A binder to this site on the Pseudomonas tellurium resistance protein TerB had to cover hydrophobic side chains while accommodating the charges among them. The surface was mostly helical, mixing leucine, isoleucine and alanine with aspartate, glutamate and lysine. All structures and binding changes described here came from computer prediction, not from laboratory measurement.

Target sequence: MVSETSELLVTLDKLILSLKCTGKTGPAEFFAKKSIELQAGGTADAALQGLSTCIAIAQYGDFTFSEERLLEAVVEAAIRGRN

Starting nanobody, numbered sequentially along its chain: EVQLVESGGGLVQAGGSLRLFCAASGFTLSIYDMAWLRQAPGKRREWVALIYTSGNTDYADSVKDRFTISRDNAKNTVSLQMNSLKPEDTAIYFCARPYRRTRLLWGQGTQVTVSS

The two are predicted to dock like this:
Amino acid sequence: MVSETSELLVTLDKLILSLKCTGKTGPAEFFAKKSIELQAGGTADAALQGLSTCIAIAQYGDFTFSEERLLEAVVEAAIRGRN
Amino acid sequence: EVQLVESGGGLVQAGGSLRLFCAASGFTLSIYDMAWLRQAPGKRREWVALIYTSGNTDYADSVKDRFTISRDNAKNTVSLQMNSLKPEDTAIYFCARPYRRTRLLWGQGTQVTVSS
């Protein structure tokens, strides 16, 4: 059975790949770091916190529609993972 | 078969240096972000260093300016140069690649022991 963390990691992977493919290196690296932090036990809680709030305070001007949908899914999964 | 094999660990005195190596087989290392993680006895695994496909790097605060991650695409390897080692750096060190779908692939690890 896929856990909420596993769904978050899959969604993050899709977002990271799209951002790299569309040339958005900075955002791609931000999410790649969060993905690694989630998988390293000592930094997972901080990574979830950062992901759960990034849509509300971050402006990602060049995201495609697909990337914006993926970002929304990441934030929602991170909020669920905290609870 | 896809594998990561870490090597280069050992016993070293505090203040010393050590270079870890990670050999990748079964996949092309250069198209992945790669990481070093470590796990000390009785502690959770923590990330140590990241190298992105762009060549940019990132480090945990505890090792910043002491450790350097690098990649050799021709040899399909990632390495970790560790300088100014402290007893707190004692751990099993793992090389890791994110799976495309769910989780990190990592090797069996290499032991680093730093004596005071």
């Amino acid at each position: 059975m896929v856990s909420e963390t596993s769904e978050l990691l899959v969604t993050l992977d899709k977002l990271i790949l799209s951002l790299k493919c569309t040339g958005k290196t900075g955002p791609a690296e931000f999410f790649a770091k969060k993905s690694i932090e989630l998988q390293a036990g000592g930094t997972a809680d901080a990574a979830l916190q950062g992901l759960s709030t990034c849509i509300a305070i971050a402006q990602y001007g060049d995201f495609t529609f697909s990337e914006e949908r993926l970002l929304e899914a990441v934030v929602e999964a991170a909020i669920r993972g905290r609870n | 078969e896809v594998q990561l094999v870490e090597s280069g660990g050992g016993l070293v005195q505090a203040g010393g240096s050590l270079r870890l190596f990670c050999a990748a087989s079964g996949f092309t290392l250069s198209i992945y972000d790669m990481a070093w993680l470590r796990q000390a006895p009785g502690k959770r695994r923590e990330w140590v260093a990241l190298i992105y496909t762009s060549g940019n790097t990132d480090y945990a605060d505890s090792v910043k300016d002491r450790f350097t991650i690098s990649r050799d695409n021709a040899k399909n390897t990632v390495s970790l140069q560790m300088n100014s080692l402290k007893p707190e750096d004692t751990a099993i060190y793992f090389c890791a690649r994110p799976y495309r779908r769910t989780r990190l692939l990592w090797g069996q690890g290499t032991q680093v022991t730093v004596s005071s």

In the starting complex, binder Asp33 formed a salt bridge with target Lys20, which also hydrogen-bonded to binder Thr53. The nanobody's Trp47 and Leu50 lay against target Lys33 and Ile36, while its CDR2 residues Tyr52, Ser54 and Asn56 gathered around target Glu29. Each design was built from and compared with the best one so far, called the reference.

The first design combined Asn56Gln/Asp58Asn/Tyr99Gly/Arg100Ala. In CDR2, Asn56 had hydrogen-bonded to target Glu29 and Asp58 had formed a salt bridge with target Lys33. In CDR3, Tyr99 and Arg100 had grazed target Asp13, the arginine also reaching Leu17. The design was expected to be a weaker binder and was dropped. It could not be placed reliably on the target. Losing a charge pair and two large side chains may have contributed, but their effects could not be separated.

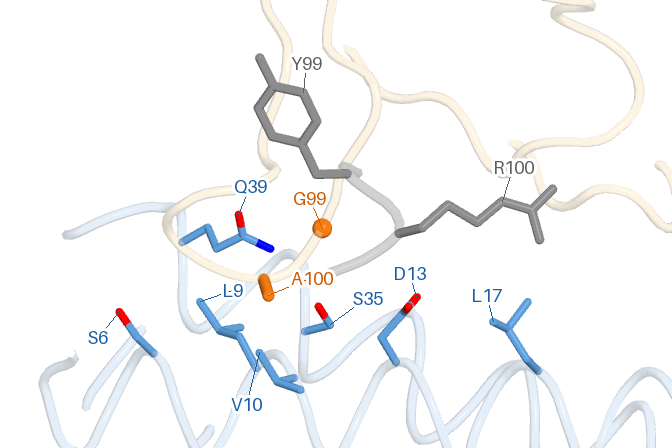
Arg100Ala and Tyr99Gly are laid onto the reference pose, with old side chains gray, new ones orange and target residues, including Asp13 and Leu17, blue. Only one of the repeated predictions is pictured each time, with dashes for its possible hydrogen bonds; the text counts only contacts that most of the models share.

Arg100Tyr/Thr102Gly/Arg103Ser/Leu104Ser reworked CDR3. Arg100 had brushed target Asp13 and Leu17, Thr102 target Leu9, Val10 and Gln39, and Arg103 only Gln39, which binder Leu104 held through packing and a backbone hydrogen bond. Together the replacements were expected to help, and this design became the reference. Gly102 now made a backbone hydrogen bond to target Asp13, which Tyr100 touched lightly. Ser104 hydrogen-bonded to target Gln39, and Ser103 had no lasting contact. Glycine may have let the loop approach the aspartate, though this design did not isolate it.

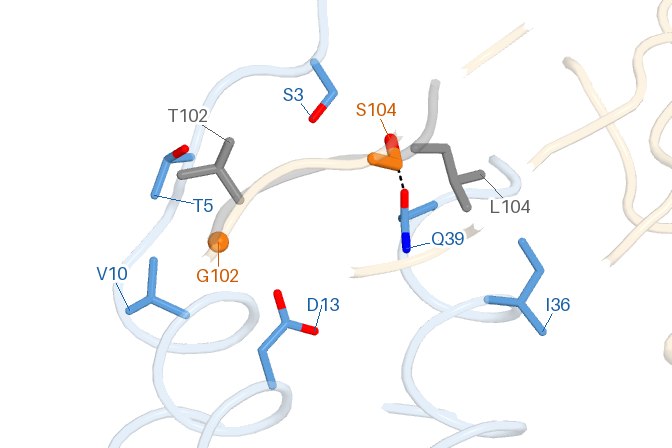
Thr102Gly and Leu104Ser are shown with target Val10, Asp13, Ile36 and Gln39.

Pro98Lys replaced a CDR3 proline that had rested on target Ile36 and made a backbone hydrogen bond to Gln39. It was expected to hurt badly and was discarded. No dependable pose emerged. Proline restricts the backbone and offers a compact nonpolar ring, so a flexible, charged lysine probably suited neither the loop nor the isoleucine opposite.

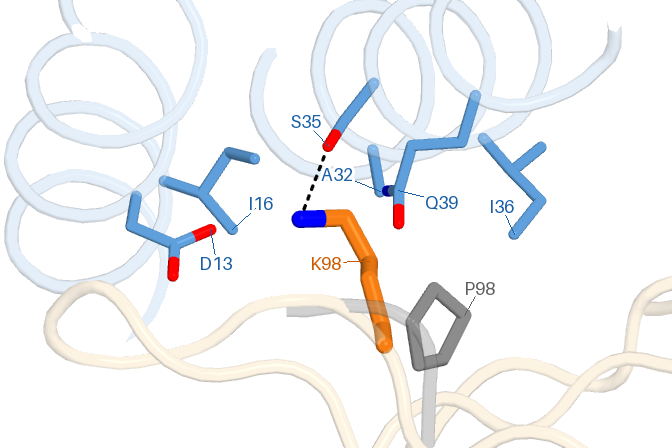
Pro98Lys appears beside target Ser35, Ile36 and Gln39.

In CDR2, Tyr52Ile changed a residue that had lain against target Glu29 and Ala32. The result was expected to be a far weaker binder, leaving the reference in place. Its position on the target was uncertain, but a short, branched side chain plausibly could not cover the helix as the broad aromatic ring had.

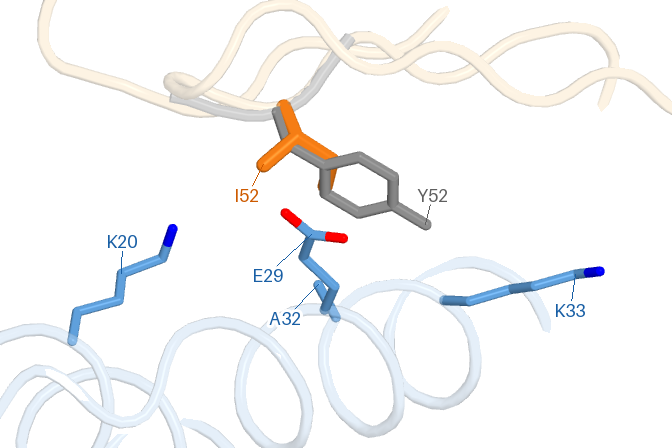
Tyr52Ile is drawn with target Lys20, Glu29, Ala32 and Lys33.

Pro98Lys/Tyr100Arg/Gly102Thr/Ser104Leu paired the lysine with three starting residues. Pro98 had contacted target Ile36 and Gln39, Tyr100 and Gly102 had met target Asp13, and Ser104 had hydrogen-bonded to target Gln39. This combination was expected to hurt greatly and was not kept. It gave no trustworthy pose. The lysine had been damaging alone and could have sufficed here, so little could be inferred about the reversions.

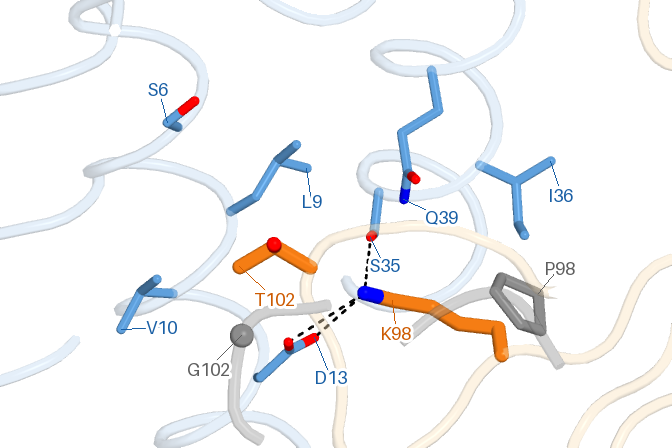
Gly102Thr and Pro98Lys are seen near target Val10, Asp13, Ile36 and Gln39.

Ser104Asn exchanged the CDR3 serine that had hydrogen-bonded to target Gln39 for another small polar residue. Predicted binding was essentially unchanged, and serine stayed. Asparagine also hydrogen-bonded to that glutamine, which suggested that its amide and the serine hydroxyl served about equally well.

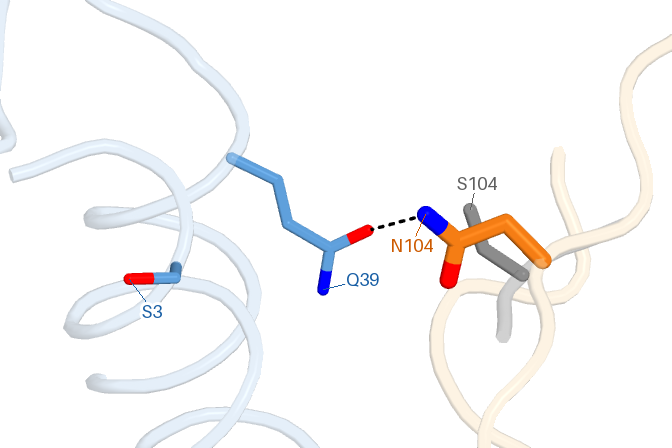
Ser104Asn is shown with target Ser3 and Gln39.

Ser104Leu put the starting leucine back in place of the same polar partner of target Gln39. The design was expected to be a stronger binder and became the reference. Leucine packed against the glutamine. Elsewhere, binder Thr53 regained its hydrogen bond to target Lys20, and binder Leu37 lost contact with target Ile36. Covering the glutamine's methylene groups may have been worth more than a hydrogen bond open to competition from water, although the distant changes could also have mattered.

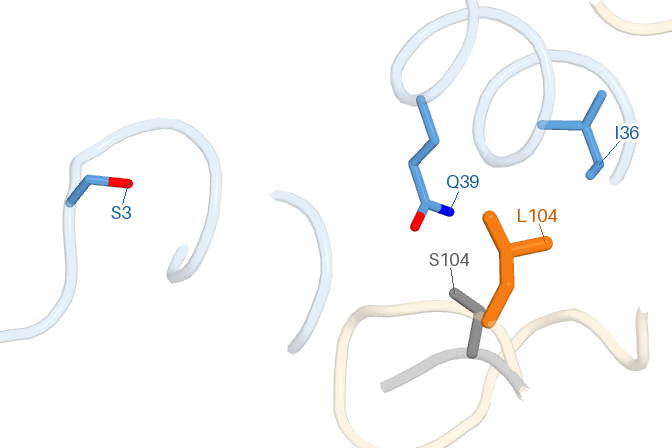
Ser104Leu appears with target Ser3, Ile36 and Gln39.

Tyr99Gly/Tyr100Arg/Ser103Pro/Leu104Ile again altered CDR3. In the reference, Tyr99 had nestled against target Asp13, Ile16, Ala32 and Ser35. Tyr100 and Ser103 had skimmed target Asp13, and the serine also Gln39, on which binder Leu104 rested. A much weaker binder was expected, and the design was set aside. With no reliable pose, the loss of the ring at position 99 and a backbone constrained by proline were only possible explanations.

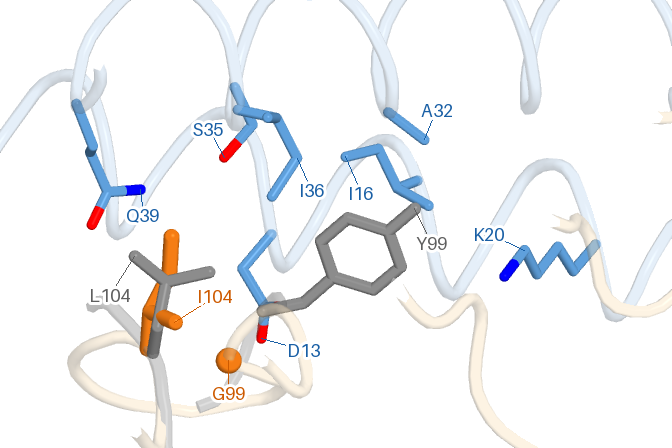
Tyr99Gly and Leu104Ile are drawn with target Asp13, Ile16, Ala32 and Gln39.

Ser103Arg restored another starting residue, where serine had made only glancing contact with target Asp13 and Gln39. The replacement was expected to help and was carried into the reference. Arginine touched the same residues just as lightly, and binder Tyr99 lost its contact with target Ser35, so the contacts did not explain the gain. Longer-range attraction to the aspartate was one possibility.

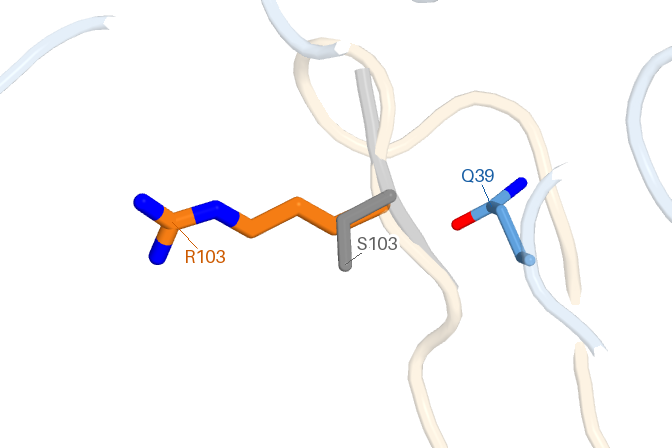
Ser103Arg is shown beside target Gln39.

Gly102Met added a long side chain where the binder's backbone had hydrogen-bonded to target Asp13. It was expected to hurt severely, so glycine remained. Methionine found no stable contact, and the aspartate bonded to the backbone of binder Tyr100 instead. The loop had apparently adjusted to the side chain, and the substitute bond did not seem to compensate.

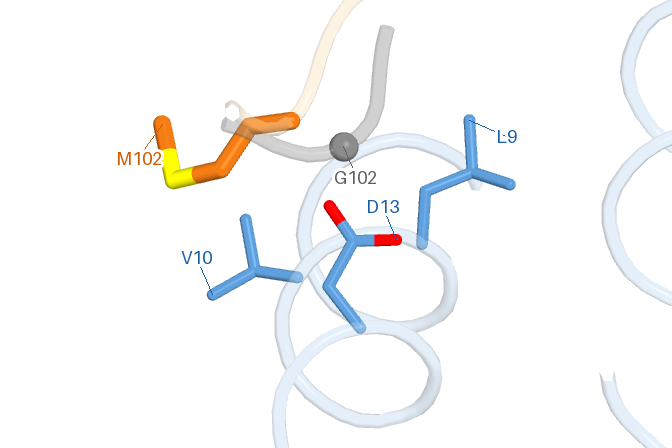
Gly102Met appears with target Leu9, Val10 and Asp13.

Asp33Glu/Leu50Val/Thr53Arg/Tyr99Arg involved all three CDRs. Asp33 and Thr53 had engaged target Lys20, Leu50 had covered target Lys33 and Ile36, and Tyr99 had lain on target Asp13, Ile16 and Leu17. The design was expected to be a far weaker binder and went no further. Its pose was unresolved. Arginines beside a lysine and over a hydrophobic patch were plausible liabilities, but neither was tested alone.

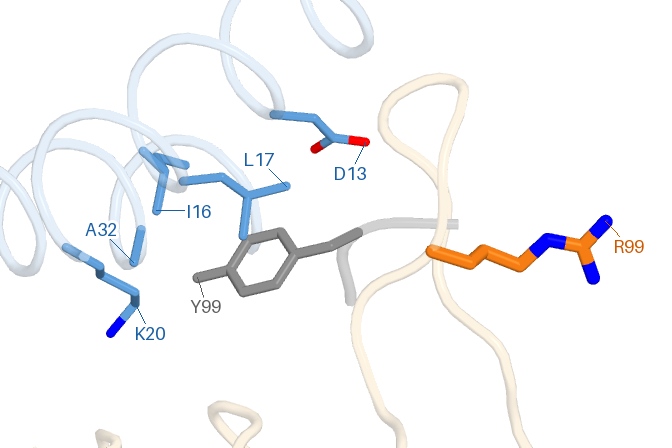
Tyr99Arg is laid onto the reference pose near target Asp13, Ile16, Leu17 and Lys20.

Gly102Thr returned the starting threonine to the position that had hydrogen-bonded to target Asp13. This single reversion was expected to hurt greatly and was rejected. Threonine leaned on target Val10, but the backbone bond was gone. Together with the methionine result, this suggested that the bond depended on glycine's small size or conformational freedom, and that glycine had contributed to the earlier gain in CDR3.

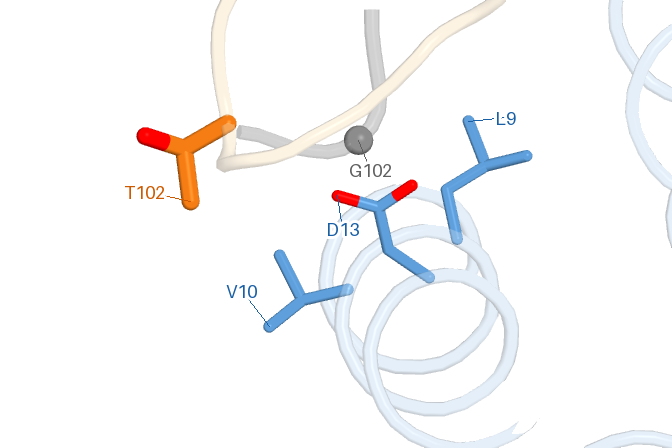
Gly102Thr is drawn with target Leu9, Val10 and Asp13.

Tyr99Ile put an aliphatic side chain where the CDR3 ring had covered target Asp13, Ile16 and Leu17. The design was expected to be a weaker binder, and tyrosine was retained. Isoleucine reached the same residues, so the contacts alone did not account for the loss. The larger, flatter tyrosine may have covered them more completely.

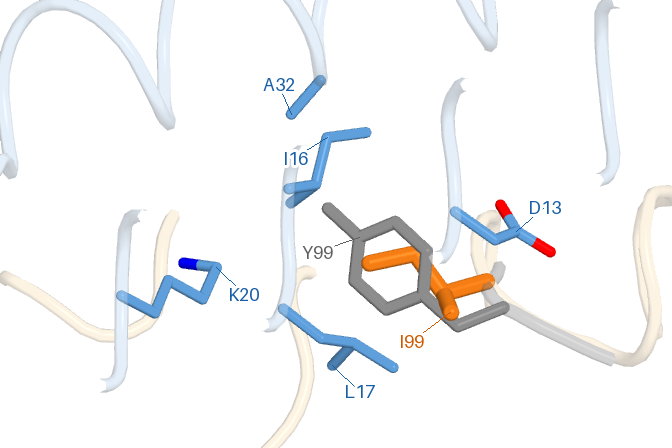
Tyr99Ile is seen against target Asp13, Ile16 and Leu17.

Leu50Asn/Tyr99His/Gly102Ser/Leu104Ile spanned CDR2 and CDR3. Leu50 had rested on target Lys33 and Ile36, and Tyr99 on target Asp13, Ile16 and Leu17. Gly102 and Leu104 had made backbone hydrogen bonds to target Asp13 and Gln39, respectively. The set was expected to hurt heavily and was abandoned. No convincing pose was found. More polar residues over the target's isoleucines, or the loss of glycine, could have been responsible.

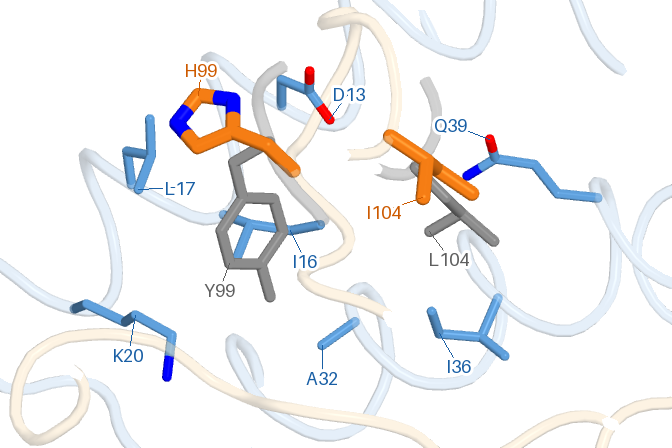
Leu104Ile and Tyr99His are laid onto the reference pose with target Asp13, Ile16, Leu17 and Gln39.

In Leu50Val/Tyr52Asn/Arg101Lys/Gly102Ser, the outgoing leucine and tyrosine had covered target Glu29, Ala32, Lys33 and Ile36 between them. Arg101 had grazed target Val10 and Asp13, and Gly102 had bonded to that aspartate. A much weaker binder was expected, and the reference stood. The new contacts could not be established. Other replacements of binder Tyr52 and Gly102 had each been costly alone, making those positions reasonable suspects.

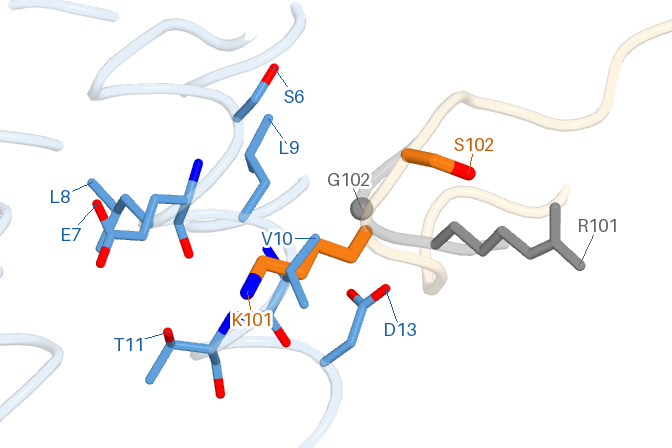
Arg101Lys and Gly102Ser are laid onto the reference pose beside target Leu9, Val10 and Asp13.

Met34Ala/Tyr99Leu/Arg101Ser/Gly102Thr changed a CDR1 methionine with no persistent target contact and three CDR3 residues that had together met target Val10, Asp13, Ile16 and Leu17. It was expected to hurt sharply and was not adopted. Ala34 and Thr102 made no lasting contact, and Leu99 kept target Asp13 and Ile16 but missed Leu17. Ser101 met target Val10 and made a backbone hydrogen bond to Asp13, while target Ile36 traded binder Trp47 for Leu37. The threonine might have explained much of the loss, given its effect alone.

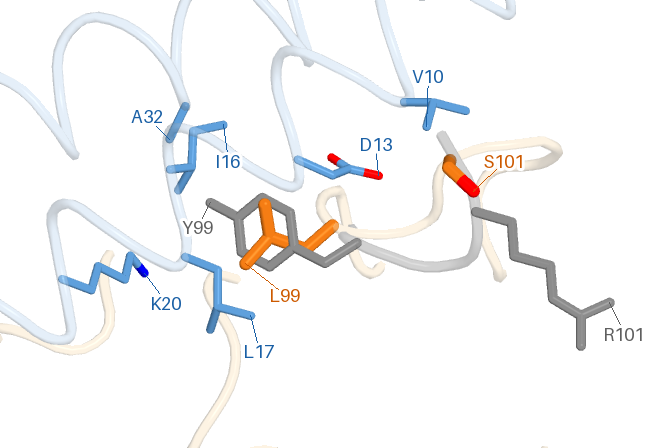
Tyr99Leu and Arg101Ser appear with target Val10, Asp13, Ile16 and Leu17.

Arg101Glu reversed the charge of a CDR3 residue that had only brushed target Val10 and Asp13. It was expected to make little difference to binding, and arginine stayed. Glutamate made the same faint contacts. Such tolerance near an aspartate suggested that this side chain faced mostly toward solvent.

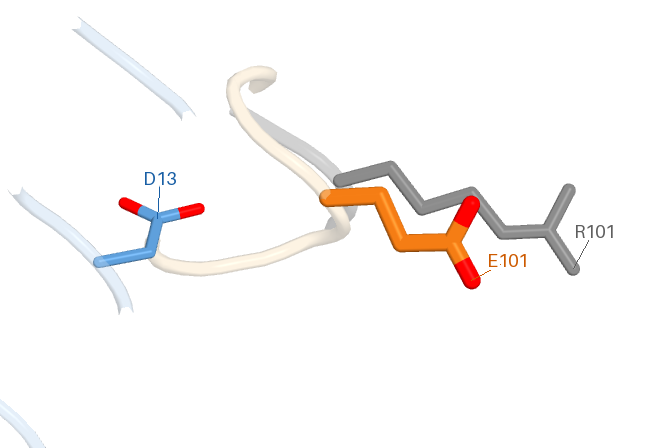
Arg101Glu is shown beside target Asp13.

Leu104Tyr enlarged the residue that had held target Gln39 through packing and a backbone hydrogen bond. The design was expected to be a far weaker binder and was not carried forward. Tyrosine lay against target Ser3 and Gln39 without that bond, and the pose shifted. Binder Tyr99 gained contact with target Leu9 and Val10, and binder Arg101 made a backbone hydrogen bond to target Asp13. The ring was probably too bulky for the earlier arrangement, and the added contacts apparently did not repay the displacement.

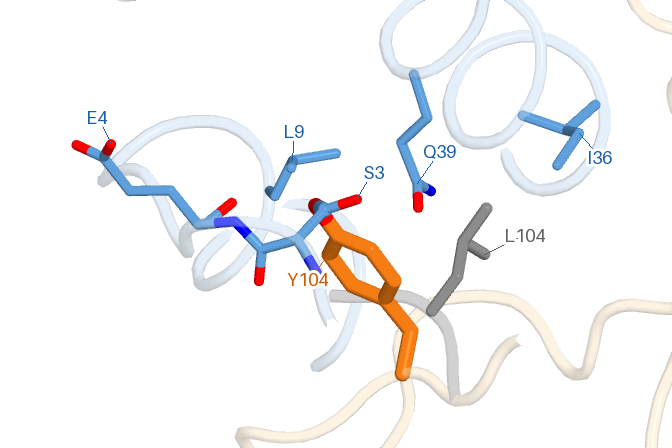
Leu104Tyr is drawn with target Ser3, Leu9, Ile36 and Gln39.

The best design overall was the reference established by Ser103Arg: EVQLVESGGGLVQAGGSLRLFCAASGFTLSIYDMAWLRQAPGKRREWVALIYTSGNTDYADSVKDRFTISRDNAKNTVSLQMNSLKPEDTAIYFCARPYYRGRLLWGQGTQVTVSS

Because positions 103 and 104 had reverted, it differed from the start only by Arg100Tyr/Thr102Gly. It was expected to be a far stronger binder than the starting nanobody, although its interface was predicted with only moderate confidence. Single replacements supported the importance of Gly102, whereas the contribution of Tyr100 was never isolated.

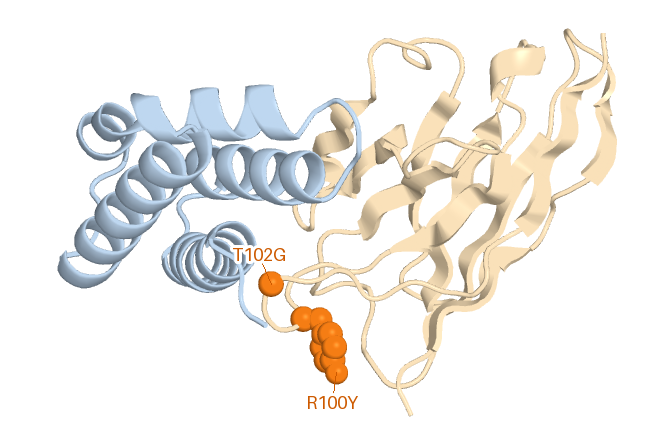
The final complex is shown with the target pale blue, the binder pale orange and the side chains changed by Arg100Tyr/Thr102Gly as orange spheres.

The predictions favored a binder whose CDR3 brought its backbone to target Asp13 through glycine at position 102, laid Tyr99 over target Ile16 and Leu17, and kept Pro98. Against target Gln39, they preferred leucine at binder position 104 to small polar residues or a bulky tyrosine. Arginine outperformed serine at 103 for unclear reasons, while 101 tolerated either charge. In CDR2, they favored tyrosine over isoleucine at 52, against target Glu29 and Ala32.

The rest of the modelled interface was never probed by single replacements. Binder Asp33 and Thr53 supplied polar partners for target Lys20, as did binder Ser54 and Asn56 for target Glu29. The binder's hydrophobic Trp47 and Leu50 covered target Lys33 and Ile36, and its Arg45 paired backbone to backbone with target Gly41. The changes the predictions most clearly disfavored were lysine at binder position 98, isoleucine at 52, tyrosine at 104, and threonine or methionine at 102, even when a neighboring residue took over the hydrogen bond to target Asp13.